# Fitting a helical minibinder to NadR

The target is the transcription repressor NadR, or possibly one domain of it: MYAKERRQAIQTILQKSSPQPVSATALAQQLSVSRQIIVGDIALLRAAGADISATPRGYVILPASSGFIRQIAVQHSAAQMETELNAIVDQGCTVVDVIVEHPIYGQLTGPLQLSNRYEVEQFIARCRKADALPLSELTEGIHLHTLSCSNEDVYRRVCLQLRQLGILLESI

The starting design is a 65-residue minibinder: QKFSDETIKEIADTLISQIRKEKNIRKERRLLKILLEFLEENIEFAKIYHEEVKSFLENFVYLFV

Predicted complex (target, then binder):
């Protein structure tokens, strides 16, 4: 495989895996090259303008920020989580993350990237397998989500749905 | 009563080592809870271990909701 074709393959793998990072080791294994070659390839791609981010867990191409991005604050019980998430994705928004404020450790951010009911169902199943930590007592069910919506009208519909459910926190 | 600073660091380092090598997610969560409770009683040391504890907590942030 020529180096140019190998670099194209790297971009394809990162695009397919997005938003999940892929380690240099995993890329090296998939492409049958050394890790050092992958690191050099990533550097060349980034120098050529590829939008590849380096994270502690590997390399990622994040979706272009062409959508309508907003943060919302919500409060609900653990039993209401699936209803909340489904209300958001049913309007066509992606739930990018969950953010909680810890009184000692600050903002804790967990990536979600949930775009449909199937992904919400898989996420809820993971939560049930892990059992709830009693850390929900620290937040009293209060947390933020970053939403990616197609436009402001979609975002306003999500807010209306969450308000009707009694979940949305709004400043006065 | 109170442990010495050296003993507190030894306990915290041991818990952190156990969390890092634990493969069972339920046991990992229990160890993290123990570490959190220990550091809350020894709050000066929470700053020393701030980044490590934050990293562990972010692996479980979805359980806060």

The site on NadR includes a loop carrying I104 and Y105, strand residues such as V98, V100 and L108, and helical residues such as M81 and F123. Beside them runs a stretch from A130 to T139. The binder meets this surface with helix 2, helix 3 and its C-terminus. Throughout, residues numbered up to 65 are the binder's, and higher numbers are the target's.

Every structure and outcome here is a computer prediction, not a measurement. Each mutant is built on the best design so far, the current lead, and compared with it.

## The contact face of helix 3

Q: Binder V53 rests on target Y105, and L63 sits against C127, A130 and L133. What do V53P and L63Q do together?

A: Predicted affinity decreases sharply, and the mutant has no reliable placement on the target. Proline tends to disrupt helices, and glutamine brings a polar group to a greasy patch, so either could be responsible.

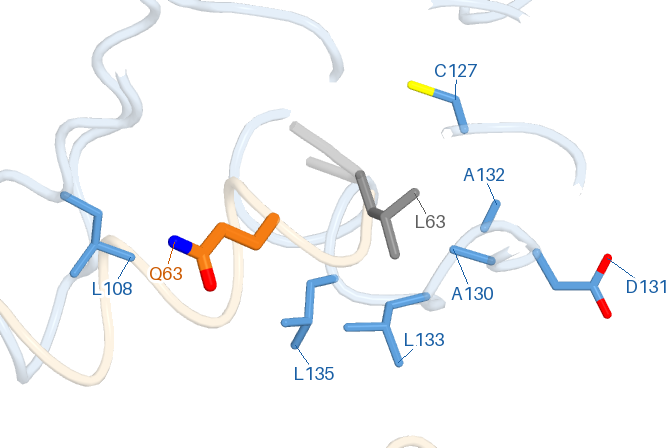
L63Q, overlaid on the earlier design's pose near C127, A130 and L133, with the old side chain gray, the new one orange and target residues blue. These views use one predicted model apiece and draw its polar contacts as dashes; only those that persist from model to model count as bonds in the text.

Q: V61 lies across V100, L108 and G110. How does V61I fare?

A: Predicted binding is essentially unchanged, so the starting design stays. Isoleucine keeps those neighbors and reaches V98, but contacts slip elsewhere, including F64 with V100. The gains and losses may simply cancel.

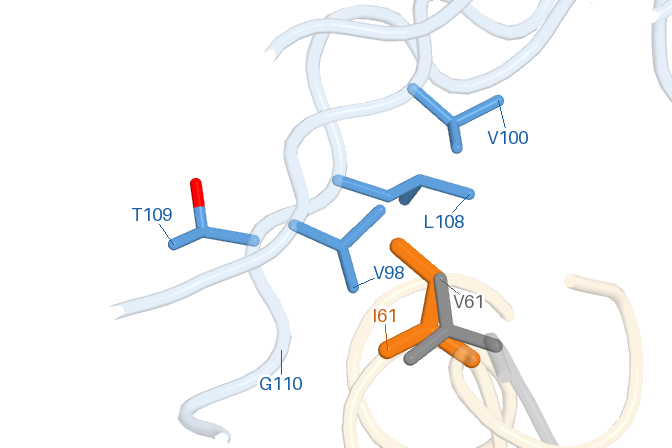
V61I with target V98, V100, L108 and G110.

## Helix 2 and the helix 3 surface

Q: R29 hydrogen-bonds to the backbone of A130 and D131, and E58 to that of T109. V61 lies on the strands, while V65 touches M81 and H143. What comes of R29W, E58Y, V61Q and V65H?

A: The mutant ranks far lower, with no dependable binding arrangement. Making both valines more polar plausibly weakens their packing, though the bulky new rings at 29 and 58 could also contribute.

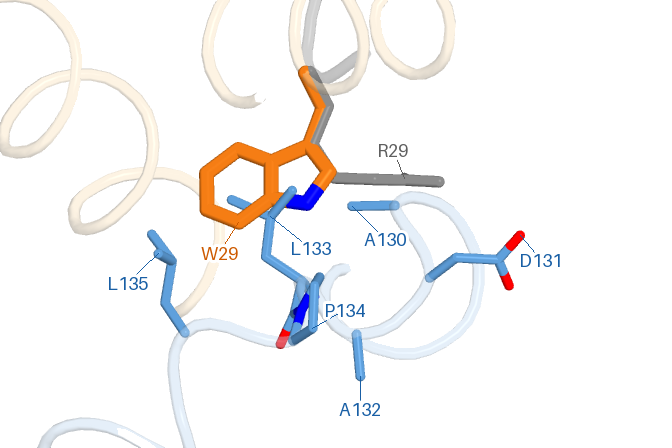
R29W, overlaid on the earlier pose beside A130, D131 and L133.

Q: Besides the hydrogen bonds from R29 and E58, the binder sets L36 against L135 and I43 against I104. What about R29M, L36T, I43L and E58D?

A: Predicted binding is much weaker, and the docking is uncertain. Threonine and aspartate are shorter and less suited to helices than the residues they replace, but no single edit can be blamed.

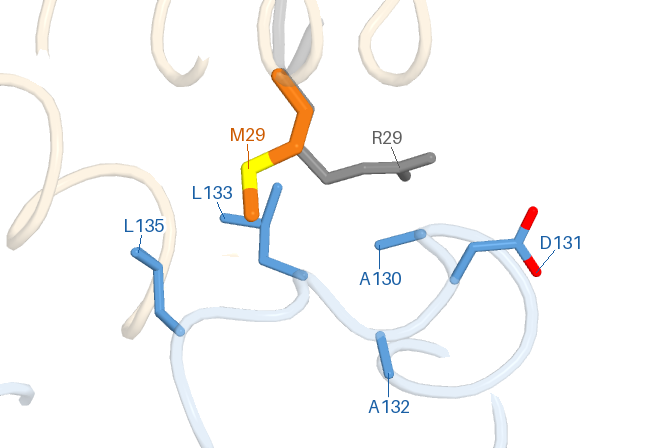
R29M, overlaid on the earlier pose near A130, D131 and L133.

Q: I25 only grazes A130, whereas E58 leans on L108 and bonds to T109. How do I25H and E58G compare?

A: They come out far behind in the prediction, without a settled pose. Glycine removes the side chain at 58 and tends to loosen a helix. That is a plausible cause, although I25H is not tested alone.

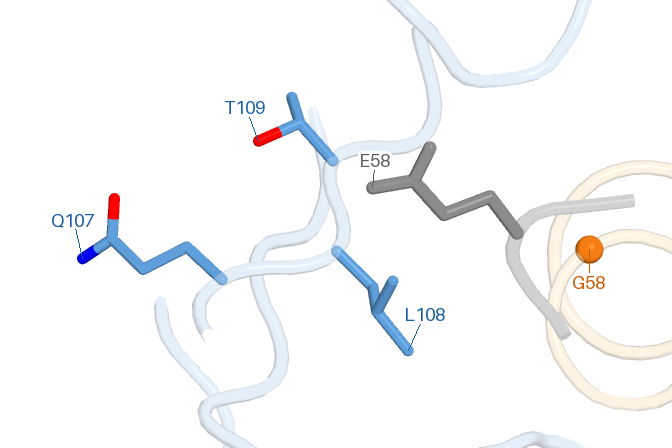
E58G beside Q107, L108 and T109.

Q: I25, R29 and L63 all lie near A130. F64 covers V100, L108 and L135, with a backbone hydrogen bond to T139. What happens with I25T, R29H, L63F and F64A?

A: Predicted affinity decreases, and the complex is poorly defined. Trading the large ring at 64 for a methyl group may leave a hydrophobic gap, but the other edits cloud that reading.

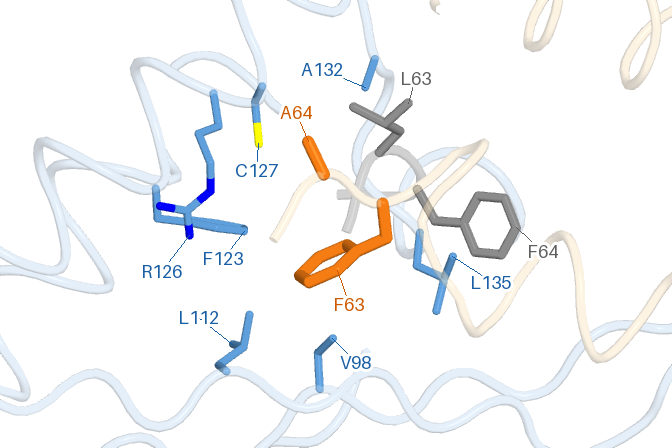
L63F and F64A among V98, L112, F123, C127 and L135.

Q: T14 and I48 have no lasting contact with NadR, while I43 touches I104 and L63 meets the patch around A130. What do T14I, I43L, I48K and L63F bring?

A: This mutant is predicted to bind more weakly, and it cannot be placed with confidence. No contacts are available to explain why. Residues off the interface can still matter by supporting the binder's fold.

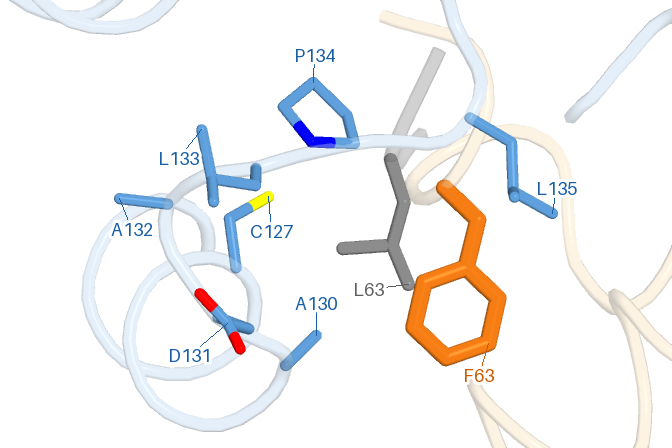
L63F near C127, A130, L133 and L135.

Q: R29 rests on D131 and L133 as well as bonding to the target backbone. K47 makes no steady contact. What is the effect of R29S with K47Y?

A: Predicted affinity increases, and this mutant becomes the current lead. S29 keeps only the L133 contact, and Y47 has no steady partner. Elsewhere, K54 reaches L108, L57 reaches L135 and Y62 reaches R126, while F64 loses its bond to T139.

The long arginine is evidently dispensable here. A smaller residue may let the helices settle differently, but the credit belongs to the pair.

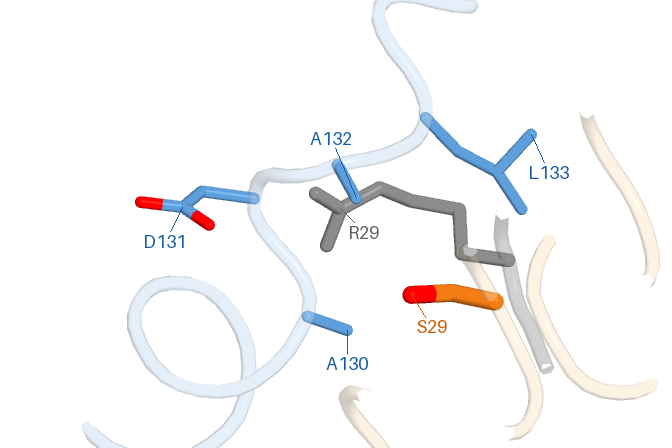
R29S beside A130, D131, A132 and L133.

## The C-terminus and its pocket

Q: In the current lead, V65 nestles among M81, L85, V98, F123 and H145, and its backbone bonds to H76. What does V65N do?

A: Predicted affinity decreases steeply. Of those partners, asparagine keeps only V98, and the neighboring aromatic residues rearrange their contacts. A polar amide probably suits this largely hydrophobic pocket poorly.

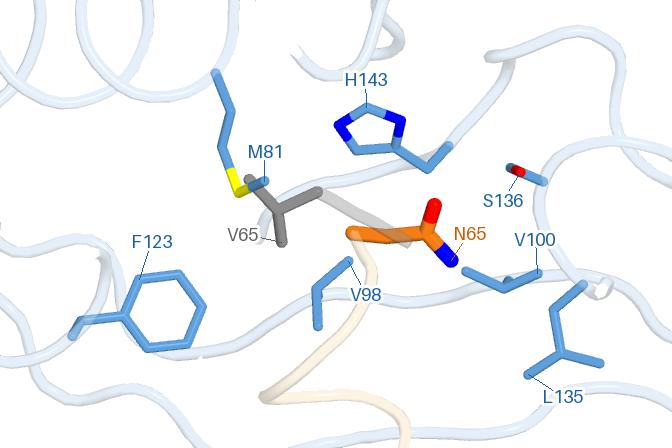
V65N with M81, V98, F123 and H143.

Q: Starting from the same valine in the same pocket, what does V65M do?

A: The prediction is about level, and the current lead stays. Methionine keeps all of valine's partners and adds H143, while a few contacts come and go elsewhere. The pocket appears to accept a longer nonpolar chain without rewarding it.

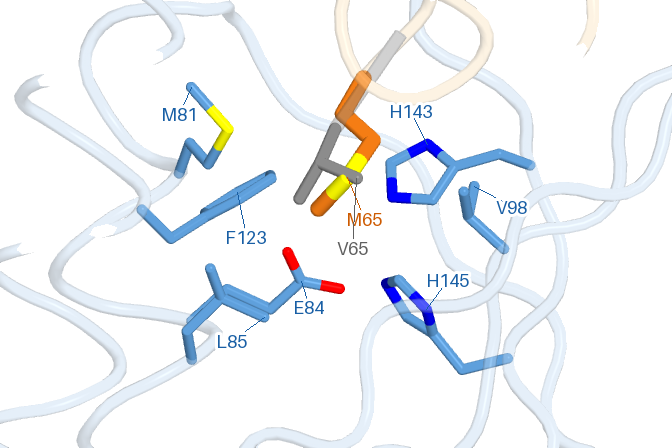
V65M among M81, L85, V98, F123, H143 and H145.

Q: I25 now touches K129 and A130, S29 touches L133, A46 skims I104 and Y105, and V65 fills its pocket. How does the combination I25P, S29T, A46H and V65T fare?

A: It ranks lower, despite new hydrogen bonds from T29 to the D131 backbone and from H46 to Y105. P25 keeps only A130, and T65 touches just V98 and H143. Lost pocket packing would echo V65N, though a proline in helix 2 is also suspect.

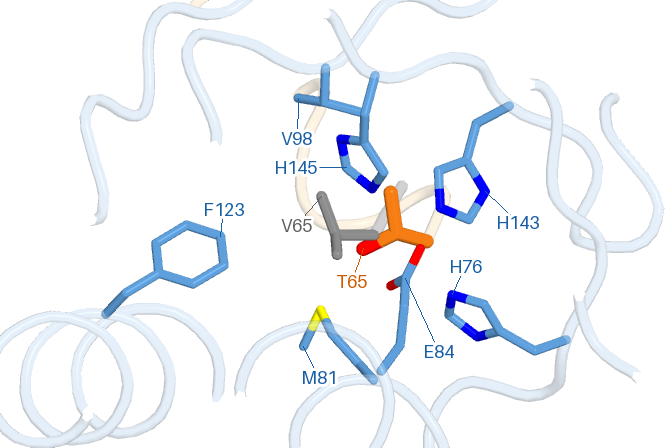
V65T with H76, M81, V98, F123 and H143.

Q: T14 has no steady partner, K54 and E58 both lean on L108, E58 also bonds to T109, and V65 occupies the pocket. What follows from T14I, K54R, E58Q and V65M?

A: Predicted binding is stronger, and all four edits pass into the current lead. R54 keeps L108 and hydrogen-bonds to the backbone of Y105 and Q107. Q58 keeps L108 but drops the T109 bond, M65 reaches L112 and H143 while leaving F123, and I14 stays off the interface.

Arginine's ability to donate hydrogen bonds to backbone carbonyls is an appealing explanation, especially as V65M alone is neutral. Still, R54 is never tested separately.

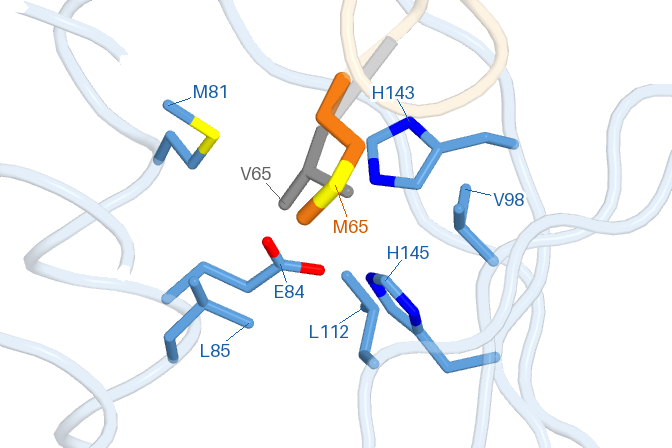
V65M in the pocket of M81, L85, V98, L112, H143 and H145.

## Helix 3, from Y105 to L135

Q: Q58 rests against L108. What happens with Q58L?

A: The mutant is predicted to bind far more weakly. Leucine still touches L108, but the binder shifts, breaking the R26 salt bridge to D131 and the S29 bond to L133 while forming other backbone bonds. Position 58 may prefer a long polar side chain, although its local contacts do not explain so large a drop.

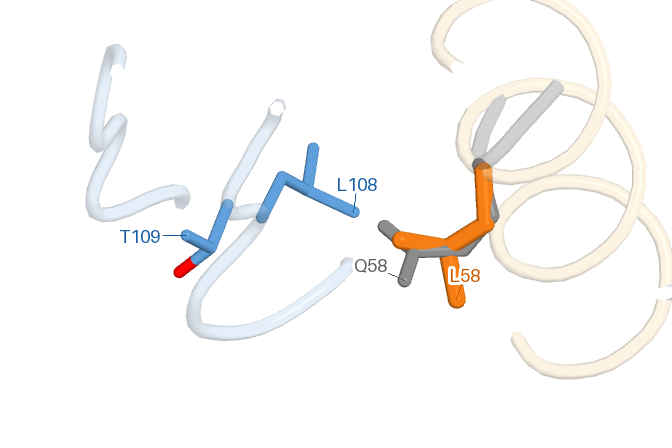
Q58L beside L108 and T109, with the old binder overlaid on the new pose.

Q: V53 sits against the ring of Y105. How does V53Y compare?

A: It falls far behind in the prediction. Tyrosine still meets Y105, but L36 loses that residue and A46 loses I104. The extra bulk probably disturbs how the binder seats around this loop.

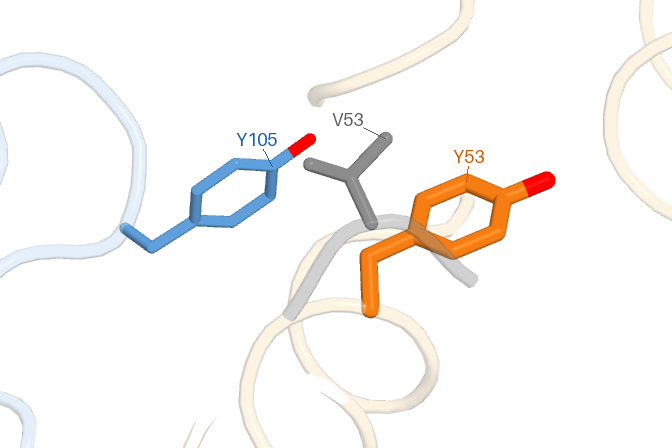
V53Y against Y105.

Q: F60 just brushes L135, and F64 lies on V100, L135 and T139. What do F60E and F64Y do?

A: Predicted affinity decreases. The binder moves, with E60 forming a salt bridge to R126 and Y64 entering the M81 pocket, where it hydrogen-bonds to E84 and H145. Meanwhile, S29 loses its hold on A132 and L133. The new interactions look attractive, but they seem not to repay the loss of the earlier arrangement.

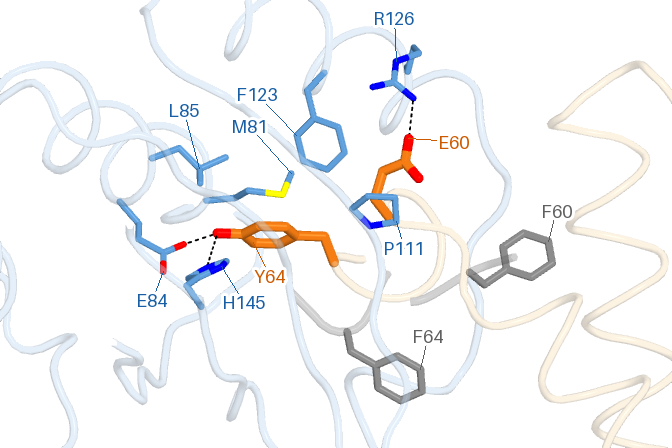
F64Y and F60E with M81, E84, F123, R126 and H145.

Q: Y62 lies against F123 and C127. What is the result of Y62V?

A: Predicted binding is weaker. Valine leaves both partners and only skims T109, and the pose shifts. A short, branched side chain probably cannot span the gap that the ring fills.

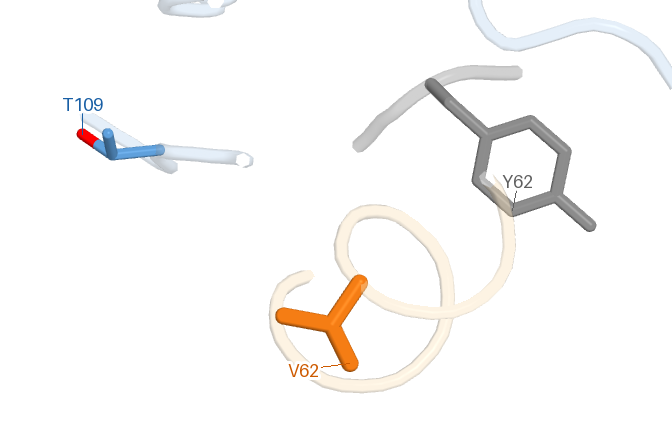
Y62V near T109, with the old binder overlaid on the new pose.

Q: L63 now touches A132 and L135, and its backbone bonds to those of L135 and S136. What does L63F do alone?

A: The mutant is predicted to bind more tightly and becomes the current lead. Phenylalanine keeps those interactions and adds C127 and A130. F60 also settles onto A132 and L135, and Q58 bonds to the T109 backbone, though a few other contacts fade.

The larger ring likely fills this hydrophobic patch better. The same edit appears in two earlier mutants that rank lower, so its companions or the older background probably masked its value.

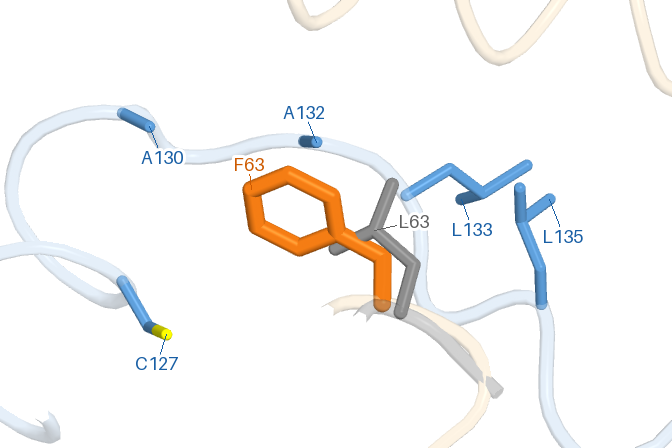
L63F among C127, A130, A132 and L135.

Q: L57 lies between Y105 and L108. How does L57I fare?

A: Predicted affinity decreases sharply, and no trustworthy pose remains. Isoleucine matches leucine in size but branches closer to the backbone, which may spoil a close fit or strain the helix. The current lead stays.

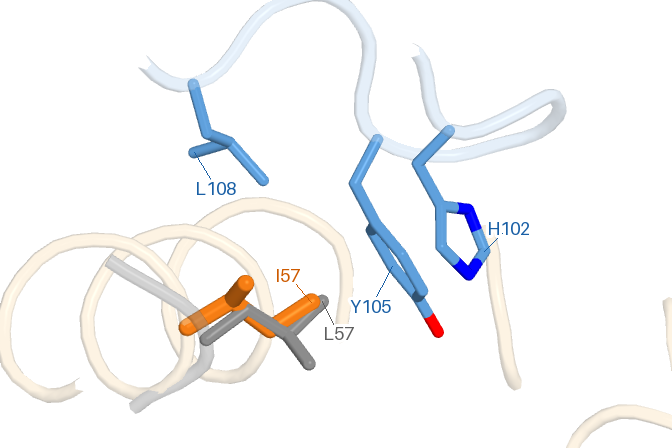
L57I with H102, Y105 and L108.

## What NadR asks of a binder

The best design overall carries T14I, R29S, K47Y, K54R, E58Q, L63F and V65M. It ranks far higher than the start in predicted binding, and its interface is modelled with confidence.

Its sequence is: QKFSDETIKEIADILISQIRKEKNIRKESRLLKILLEFLEENIEFAYIYHEEVRSFLQNFVYFFM

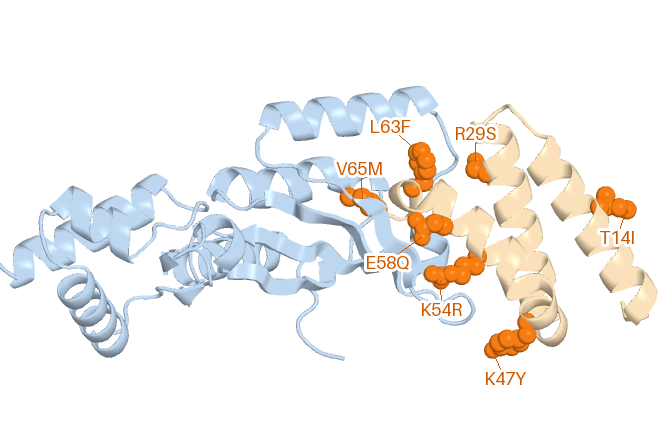
The whole final complex, with the target pale blue, the binder pale orange and side chains that differ from the start as orange spheres.

The predictions favor a hydrophobic face on helix 3, shaped closely to the target. Near Y105 and L108, that means a compact valine at 53 and leucine specifically at 57, while 61 accepts valine or isoleucine. Further along, they favor aromatic rings: Y62 toward F123, F63 in the patch from C127 to L135, and probably F60 and F64 on L135. Position 65 does best with valine or methionine in the pocket of M81, L85 and V98.

The favored polar contacts mostly address the target's backbone. R54 bonds to Y105 and Q107, Q58 to T109, and S29 to L133, while R26 adds a salt bridge to D131. These belong to the best design, although their separate contributions remain untested.

The predictions argue against a bulky ring at 53, isoleucine at 57, leucine at 58, a short side chain at 62 and a polar one at 65. Prolines within the helices appear only in mutants that rank lower. Extra hydrogen bonds or salt bridges also earn no predicted advantage in these mutants when the surrounding packing is disturbed.